Engineer: The target is the petrobactin biosynthesis protein AsbD from Bacillales: MTRQQLIKSIYDIMENSLELQTLSSFNEDARLNEDLYMDSIMVLQLILHIELDLGISIPDEVLVPRDFKTVGTLASFLEKQQKVV

The starting antibody Fv is: VH: EVQLVESGGGLVKPGGSLKLSCAASGFTFSRHYMSWVRQTPEKRLEWVAMINHPGDRKYYPDSVKGRFTISRDNAKNTLYLQMSSLRSEDTAMYYCARVGDWGEFAYWGQGTLVTVSA VL: DIQMTQSPASQSASLGESVTITCLASQTVVILLAWYQQKPGKSPQLLIYAASYLADGVPSRFSGSGSGTKFSFKISSLQAEDFVSYYCQQSFSYPLTFGGGTKLEIK

Backbone model:
């Protein structure tokens, strides 16, 4: 998937699966906690939906806190992670 | 420098009520989840309440649900805990804490003591 | 509810030794596990978040590892100030829960 497709998929999961009410603040620089009001449980739910809906493997050992700071860092992480076979 | 200062603790009889406050400074208060955590006389740590950024989502364990209400005033940089129907097992040091991105309690106040005794 | 079983409850050790404290979760918490230090008369202080990441200003002699249900916390080269209490905490599921604590005592 392209970076734009990944960002759209993140938006769609946040809207439909997590039912976030903060998506008017959504952009690549948006911080998941400070700007989109996600707690740690919502972040884990987002990861699970990405694995299930997009087929990208995200095992526990690749979880690095910095990759989940903003929409942009998450998108970059997913670009890299989808190349792992 | 992040600072959290609790107040409002004291001695109260069973069935009584008490309101705790936590004054926050050194960070943008409205951009963080906030929590109350208590430590019992036996030194057990117990999570008591959590509140999101605008205060429209609140979380409690069953042990305090219906008796305690967390709230915040972002204009005053203040977190509150309204306690009612207090019991002896609510006796503890009550801490205000800032919640990090992964649910950790990154910063704690000094605590305020609540004693519930007949 | 996720129960956090912390062991040992008490540990004696000498200066310069290393110790390991364990937390077992009753269900997976992935990496949502934090470790705290508490000195007598003080509030807890965050040492480690996300199982293995040091909080700002925490000395490198402290480390954490694990994921899922089993987590370890290690102090290498024990200093005098390290003989205090330690707690783990999970943030995967409400209610958020703590381990029972470990008191580290000088031999």
């Amino acid at each position: 998937m392209t970076r734009q497709q990944l960002i759209k998929s993140i938006y769609d999961i946040m809207e439909n699966s997590l039912e976030l009410q903060t998506l008017s603040s959504f952009n690549e620089d948006a911080r998941l906690n400070e700007d989109l009001y996600m707690d740690s449980i919502m972040v884990l739910q987002l990861i699970l939906h990405i694995e299930l809906d997009l087929g990208i493997s995200i095992p526990d050992e690749v979880l690095v806190p910095r990759d989940f700071k903003t929409v942009g860092t998450l998108a970059s992480f997913l670009e890299k992670q989808q190349k792992v076979v | 420098e992040v600072q959290l200062v609790e107040s409002g603790g004291g001695l109260v009889k069973p069935g009584g009520s008490l309101k705790l406050s936590c004054a926050a400074s050194g960070f943008t208060f409205s951009r963080h989840y906030m929590s109350w955590v208590r430590q019992t006389p036996e030194k057990r740590l117990e999570w008591v309440a959590m509140i999101n950024h605008p205060g429209d989502r609140k979380y409690y364990p069953d042990s305090v649900k219906g008796r305690f209400t967390i709230s915040r005033d972002n204009a005053k940089n203040t977190l509150y805990l309204q306690m009612s129907s207090l019991r002896s097992e609510d006796t503890a040091m009550y801490y205000c804490a800032r919640v990090g991105d992964w649910g950790e309690f990154a910063y704690w106040g000094q605590g305020t003591l609540v004693t519930v005794s007949a | 509810d996720i129960q956090m079983t912390q062991s040992p409850a008490s540990q004696s050790a000498s200066l310069g030794e290393s110790v390991t404290i364990t937390c077992l979760a009753s269900q997976t918490v992935v990496i949502l596990l934090a470790w705290y230090q508490q000195k007598p008369g003080k509030s807890p202080q965050l040492l480690i978040y996300a199982a293995s990441y040091l909080a700002d200003g925490v000395p490198s002699r402290f480390s954490g590892s694990g994921s899922g249900t089993k987590f370890s916390f290690k102090i290498s080269s024990l200093q005098a100030e390290d003989f205090v209490s330690y707690y783990c905490q999970q943030s995967f599921s409400y209610p958020l829960t703590f381990g029972g604590g470990t008191k580290l005592e000088i031999k």

Where do they meet?

Analyst: The heavy chain covers the target's Asn33, Glu34, Tyr37 and Asp39, with heavy Trp102 against Val43, Pro65 and Phe68. The light chain lies across the target's Ser40, Ile41, Leu44 and Leu63 to Pro65. Numbering is sequential along each chain. Every structure and outcome here is computed, with no laboratory measurement behind it.

Engineer: What does heavy Arg31Lys, in CDR-H1, do to binding?

Analyst: It enhances predicted binding and is carried forward. Both side chains pack on the target's Glu34 and sit near its like-charged Arg31, but lysine adds a salt bridge to the target's Asp35. That pairing is the likely benefit, though neighbouring contacts also shift.

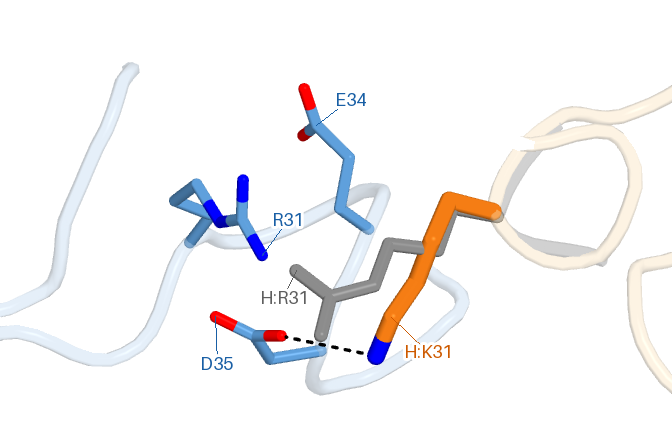
Heavy Arg31Lys, with the old side chain gray, the new one orange, and the target's Arg31, Glu34 and Asp35 blue. In every panel, a dashed line is a polar contact in that particular model; a bond that most other predictions lack is treated as absent in the text.

Engineer: Does heavy Gly103Arg, in CDR-H3, improve affinity?

Analyst: No, predicted affinity drops sharply. The glycine only grazes the target's Ser40, and the variant has no reliable placement. There may be no room for a long, charged side chain, so glycine stays.

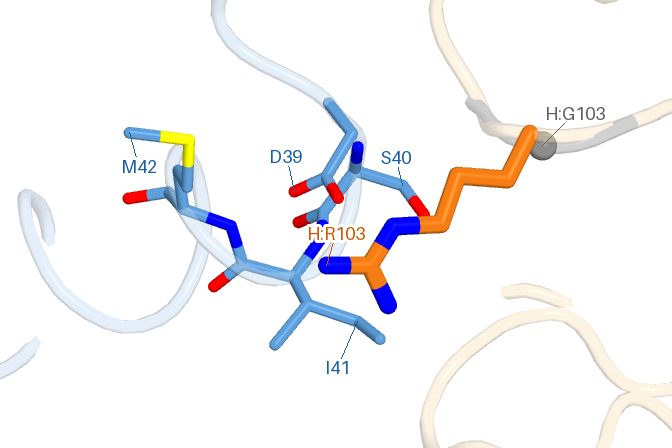
Heavy Gly103Arg laid onto the earlier design's pose, near the target's Asp39, Ser40, Ile41 and Met42.

Engineer: Is heavy Gly100Ser, in the same loop, an improvement or a regression?

Analyst: Neither; it is predicted to be on par with the best design so far, and is not kept. Serine, like glycine, hardly reaches the target's Asn33, so its hydroxyl gains nothing evident.

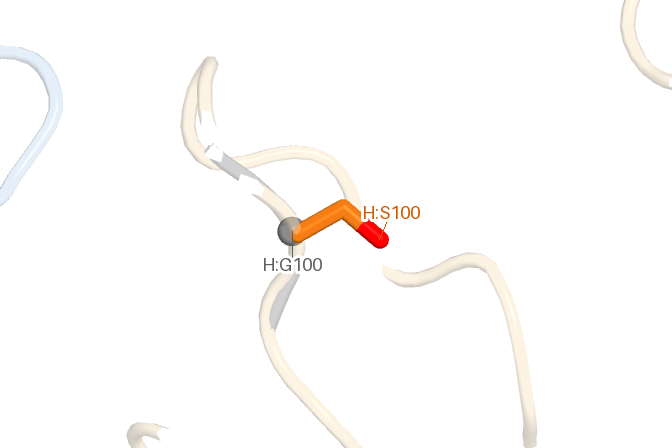
Heavy Gly100Ser, with no target residue close enough to be drawn.

Engineer: Summarise the effect of heavy Lys31Ser with light Phe92Leu, in CDR-L3.

Analyst: Predicted binding is reduced, and both are dropped. Serine still touches the target's Glu34 but loses the Asp35 salt bridge, while leucine packs on the target's Leu44 as phenylalanine does. The missing bridge is a plausible cause, though neither mutation is isolated.

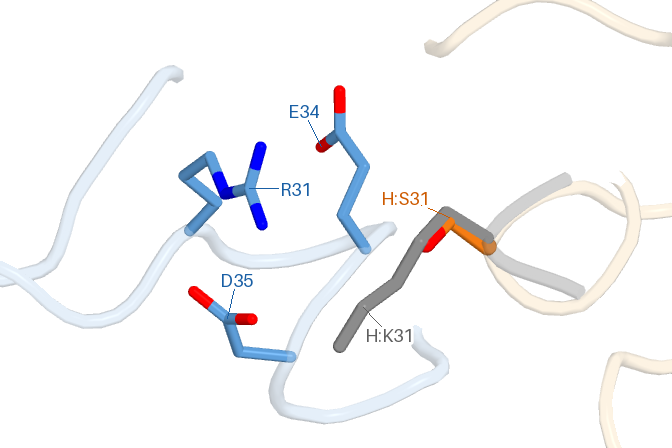
Heavy Lys31Ser beside the target's Arg31, Glu34 and Asp35.

Engineer: Does affinity rise with heavy Lys31Asp, heavy Asp101Asn in CDR-H3 and light Tyr53Phe in CDR-L2?

Analyst: No, it is predicted to fall, so none is kept. Heavy Asp31 trades the salt bridge to the target's Asp35 for one to its Arg31. Heavy Asn101 escapes the like charge of the target's Glu34 but gives up a salt bridge to Lys69. Light Phe53 keeps its packing on the target's Val64 and Pro65. I infer that one new bridge fails to make up for the two lost.

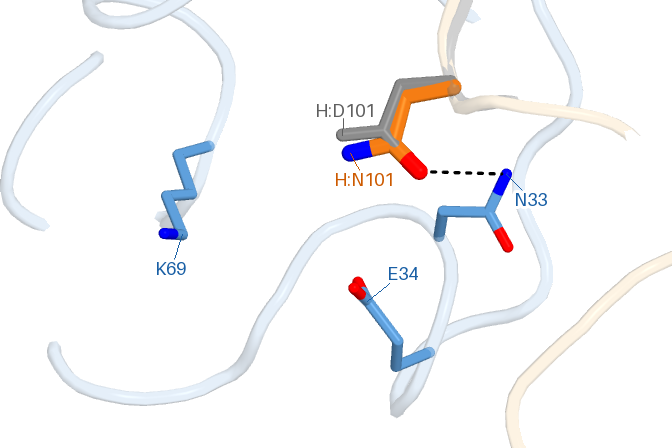
Heavy Asp101Asn with the target's Asn33, Glu34 and Lys69.

Engineer: How does heavy Tyr33Phe in CDR-H1, with heavy His53Gln in CDR-H2, compare with the best design so far?

Analyst: It is a large predicted improvement, and both are carried forward. Phenylalanine gives up the hydrogen bond to the backbone of the target's Tyr37, keeps packing on Tyr37, Met38 and Asp39, and adds Asn33. Glutamine preserves histidine's hydrogen bonds to the side chain and backbone of the target's Asn33, with less packing, while heavy Asp101 swaps its hydrogen bond to that residue for packing. The pair may fit more comfortably, but the contacts don't explain so large a gain.

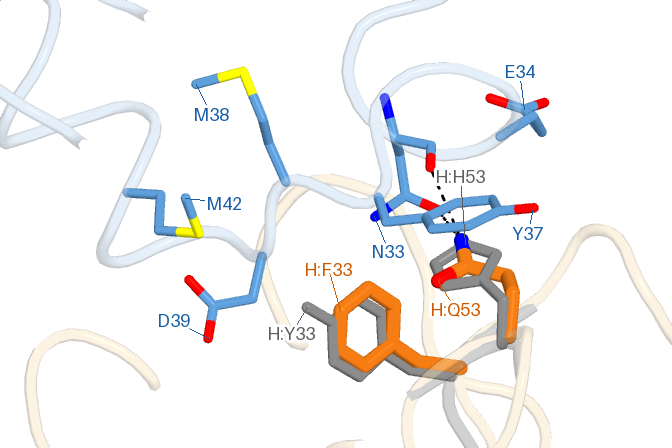
Heavy Tyr33Phe and His53Gln near the target's Asn33, Glu34, Tyr37, Met38 and Asp39.

Engineer: What follows from light Tyr49Val in the framework, plus light Ala50Leu and Tyr53Trp in CDR-L2?

Analyst: Weaker predicted binding, so all are discarded. Valine loses the tyrosine's contact with the target's Pro65, although leucine packs there more than alanine does, and tryptophan still covers Val64 and Pro65. Aromatic rings stack well on proline, so leucine may be a poor substitute for the lost ring.

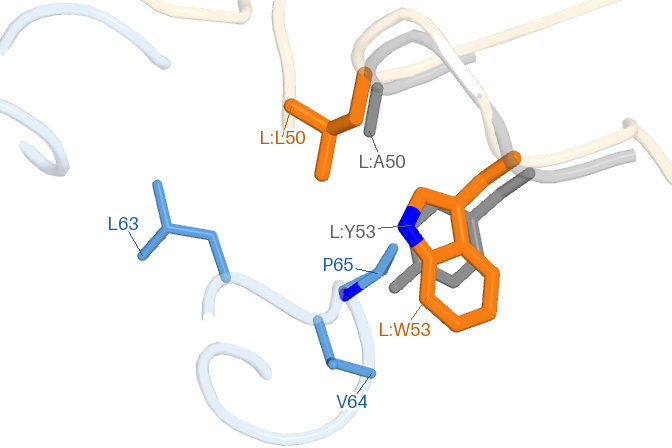
Light Tyr53Trp and Ala50Leu beside the target's Leu63, Val64 and Pro65.

Engineer: Do heavy Phe33Gly and the CDR-L1 mutations light Ile31Tyr and Leu32Trp improve affinity?

Analyst: No, predicted affinity falls steeply, and the set is dropped. With no dependable pose, I can only reason from the old contacts. Glycine removes the ring lying on the target's Asn33 and Tyr37 to Asp39, while larger aromatics replace the side chains against its Leu63, Ser40 and Leu44. A cavity, crowding or both could be responsible.

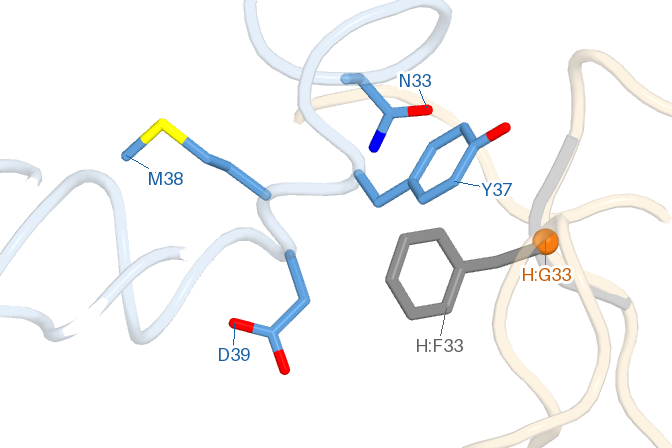
Heavy Phe33Gly laid onto the earlier design's pose, with the target's Asn33, Tyr37, Met38 and Asp39.

Engineer: Is light Leu32Val a step forward or back?

Analyst: Neither; the prediction is about level, and leucine stays. The shorter valine lets go of the target's Ser40 but holds Leu44, and heavy Trp102 loses the target's Val43. Those two lost contacts seem dispensable here.

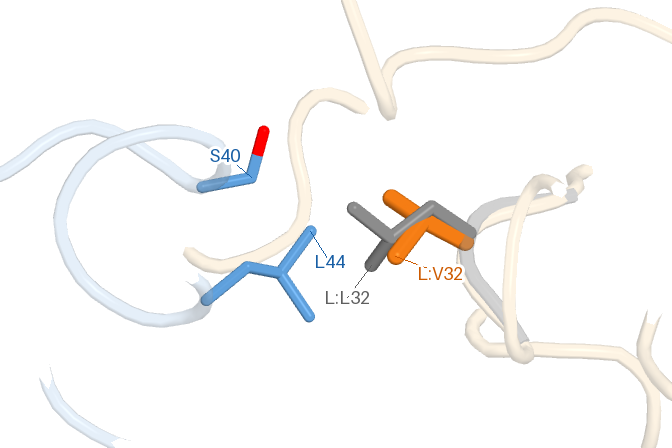
Light Leu32Val with the target's Ser40 and Leu44.

Engineer: Sum up light Leu32Val combined with light Ser91Ala and Phe92Ala, both in CDR-L3.

Analyst: Predicted binding is enhanced, and all three are carried forward. Light Val32 packs on the target's Leu44. Light Ala91 retains the hydrogen bond to the target's Ser40, which uses the binder's backbone. Light Ala92 only brushes the target's Ile41 and Leu44, where phenylalanine packs on Leu44. Since valine alone is neutral, the alanines or the combination probably matter, perhaps by relieving crowding.

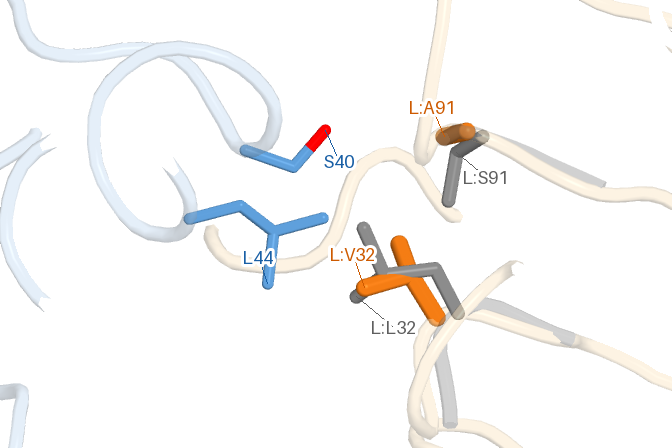
Light Leu32Val and Ser91Ala beside the target's Ser40 and Leu44.

Engineer: Is affinity higher with heavy Phe33Trp, light Ala91Ile and, also in CDR-L3, light Tyr94Val?

Analyst: No, it is predicted to be far lower, so none is adopted. Tryptophan hydrogen-bonds to the backbone of the target's Tyr37 but keeps only Asp39 of phenylalanine's packing partners. Isoleucine preserves the backbone bond to the target's Ser40. Valine still touches the target's Ile41 but loses tyrosine's hydrogen bond to Asp39. Lost packing or added bulk may be the cost, though I can't divide the blame.

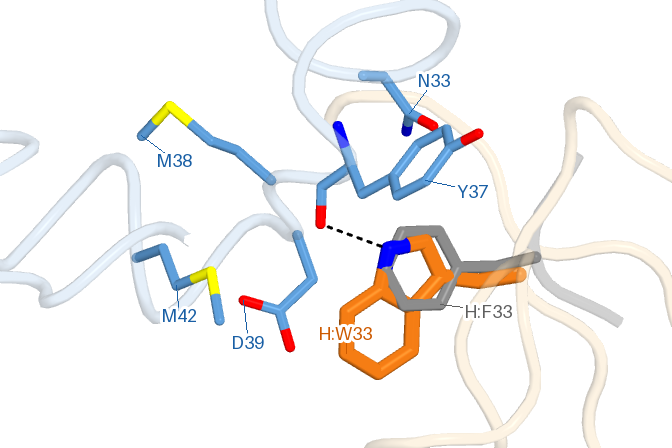
Heavy Phe33Trp with the target's Asn33, Tyr37, Met38, Asp39 and Met42.

Engineer: Is heavy Phe33Tyr with light Tyr94Glu better or worse than the best design so far?

Analyst: Neither; it is predicted to perform similarly and is not kept. Heavy Tyr33 regains the bond to the backbone of the target's Tyr37 but loses packing on Asn33 and Met38. Light Glu94 lacks the hydrogen bond to the target's Asp39 and scarcely meets Ile41. Unless the effects cancel, both positions have some latitude, and heavy Gln53 may account for much of the earlier gain.

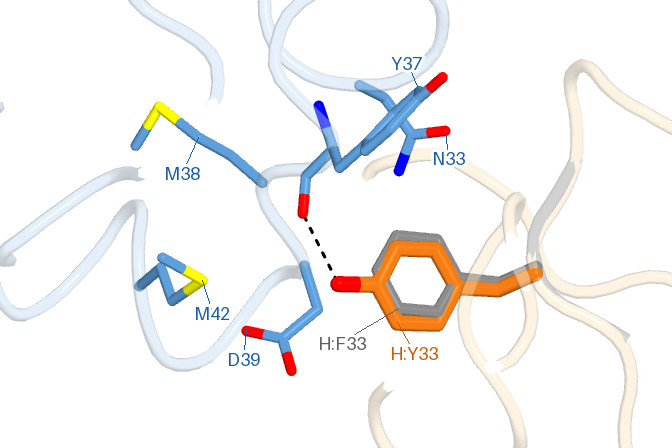
Heavy Phe33Tyr near the target's Asn33, Tyr37, Met38, Asp39 and Met42.

Engineer: What is the consequence of light Tyr53Phe alone?

Analyst: Predicted binding is essentially unaltered, and tyrosine stays. Either ring packs on the target's nonpolar Val64 and Pro65, so the hydroxyl seems unnecessary. This also points to the heavy mutations as the trouble in the earlier round containing light Phe53.

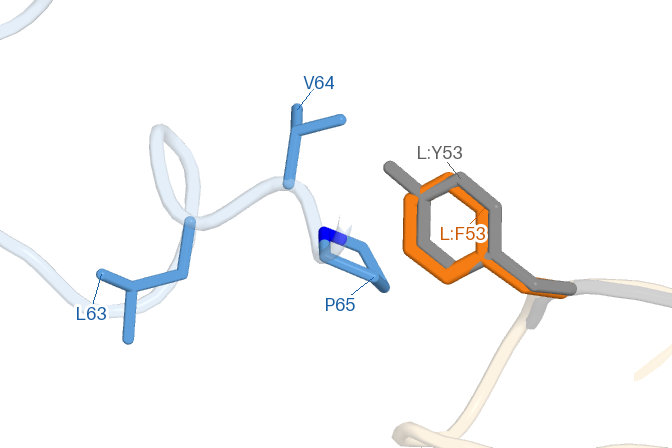
Light Tyr53Phe beside the target's Leu63, Val64 and Pro65.

Engineer: Does heavy Gly100Ser with light Ala91Ser raise affinity?

Analyst: No, predicted affinity is steady, and neither is kept. Heavy Ser100 again only skims the target's Asn33, and light Ser91 makes the same backbone bond to its Ser40 as alanine. That hints that light Ala92 matters more than light Ala91, although it is never isolated.

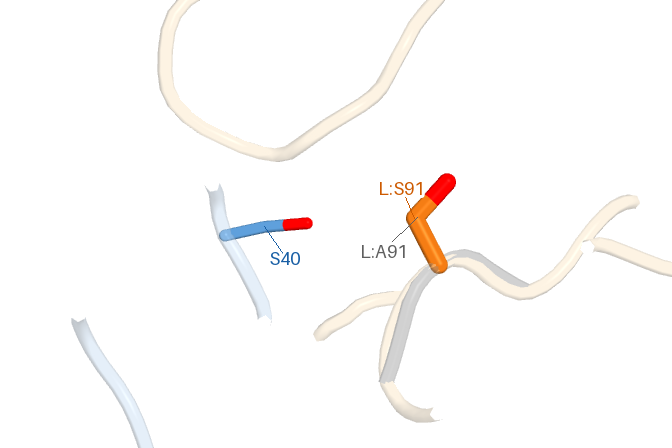
Light Ala91Ser with the target's Ser40.

Engineer: Is heavy Trp102Tyr in CDR-H3, with light Ala92Tyr, an improvement or a regression?

Analyst: A large predicted regression, so both are dropped. The variant has no trustworthy pose. A smaller, more polar ring may fill tryptophan's place against the target's Val43, Pro65 and Phe68 poorly, and light Tyr92 may crowd the target's Ile41 and Leu44. Either could be responsible.

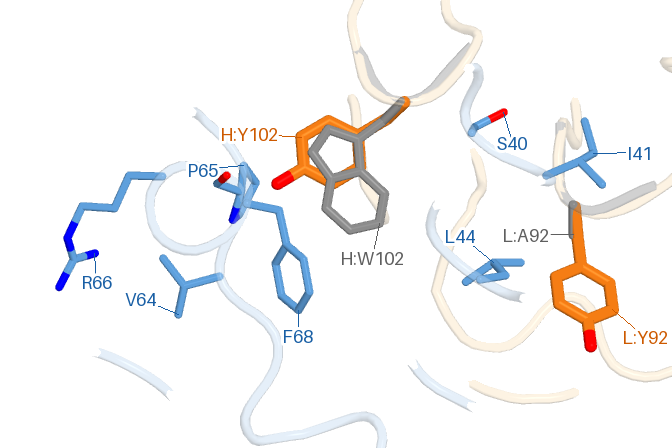
Heavy Trp102Tyr and light Ala92Tyr laid onto the earlier design's pose, near the target's Ser40, Ile41, Leu44, Pro65 and Phe68.

Engineer: Which design comes out best?

Analyst: The one carrying heavy Arg31Lys, Tyr33Phe and His53Gln with light Leu32Val, Ser91Ala and Phe92Ala. It is predicted to bind far better than the start, with a confidently modelled interface. Its sequence is: VH: EVQLVESGGGLVKPGGSLKLSCAASGFTFSKHFMSWVRQTPEKRLEWVAMINQPGDRKYYPDSVKGRFTISRDNAKNTLYLQMSSLRSEDTAMYYCARVGDWGEFAYWGQGTLVTVSA VL: DIQMTQSPASQSASLGESVTITCLASQTVVIVLAWYQQKPGKSPQLLIYAASYLADGVPSRFSGSGSGTKFSFKISSLQAEDFVSYYCQQAASYPLTFGGGTKLEIK

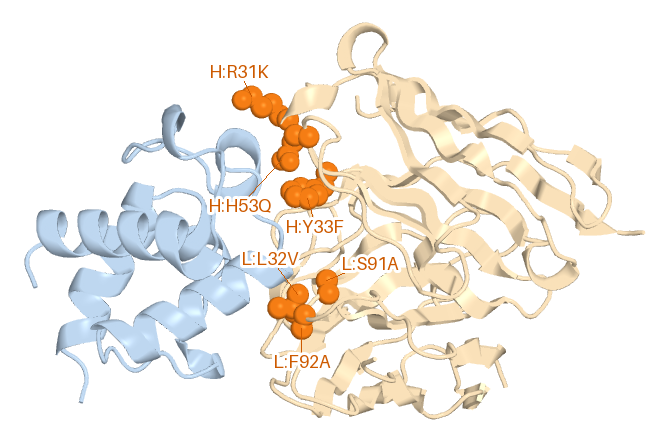
The whole final complex, with the target pale blue, the binder pale orange and side chains that differ from the start as orange spheres.

Engineer: What does this target want from a binder?

Analyst: On the heavy chain, the predictions favor Lys31 pairing with the target's Asp35, Asp101 pairing with its Lys69, and Gln53 hydrogen-bonding to its Asn33. They favor phenylalanine, or possibly tyrosine, at heavy 33 over the target's Tyr37 to Asp39, and keeping heavy Trp102 against its Val43, Pro65 and Phe68.

On the light chain, they favor aromatic rings at 49 and 53 by the target's Pro65, and compact side chains around its Ser40 and Leu44: valine or leucine at 32, alanine or serine at 91, and alanine at 92.

The clearest thing to avoid is arginine at heavy 103. The predictions also disfavor losing the heavy chain's salt bridges, glycine or tryptophan at heavy 33, and added bulk at light 31, 32, 91 or 92, though those warnings come from combined mutations and are less certain.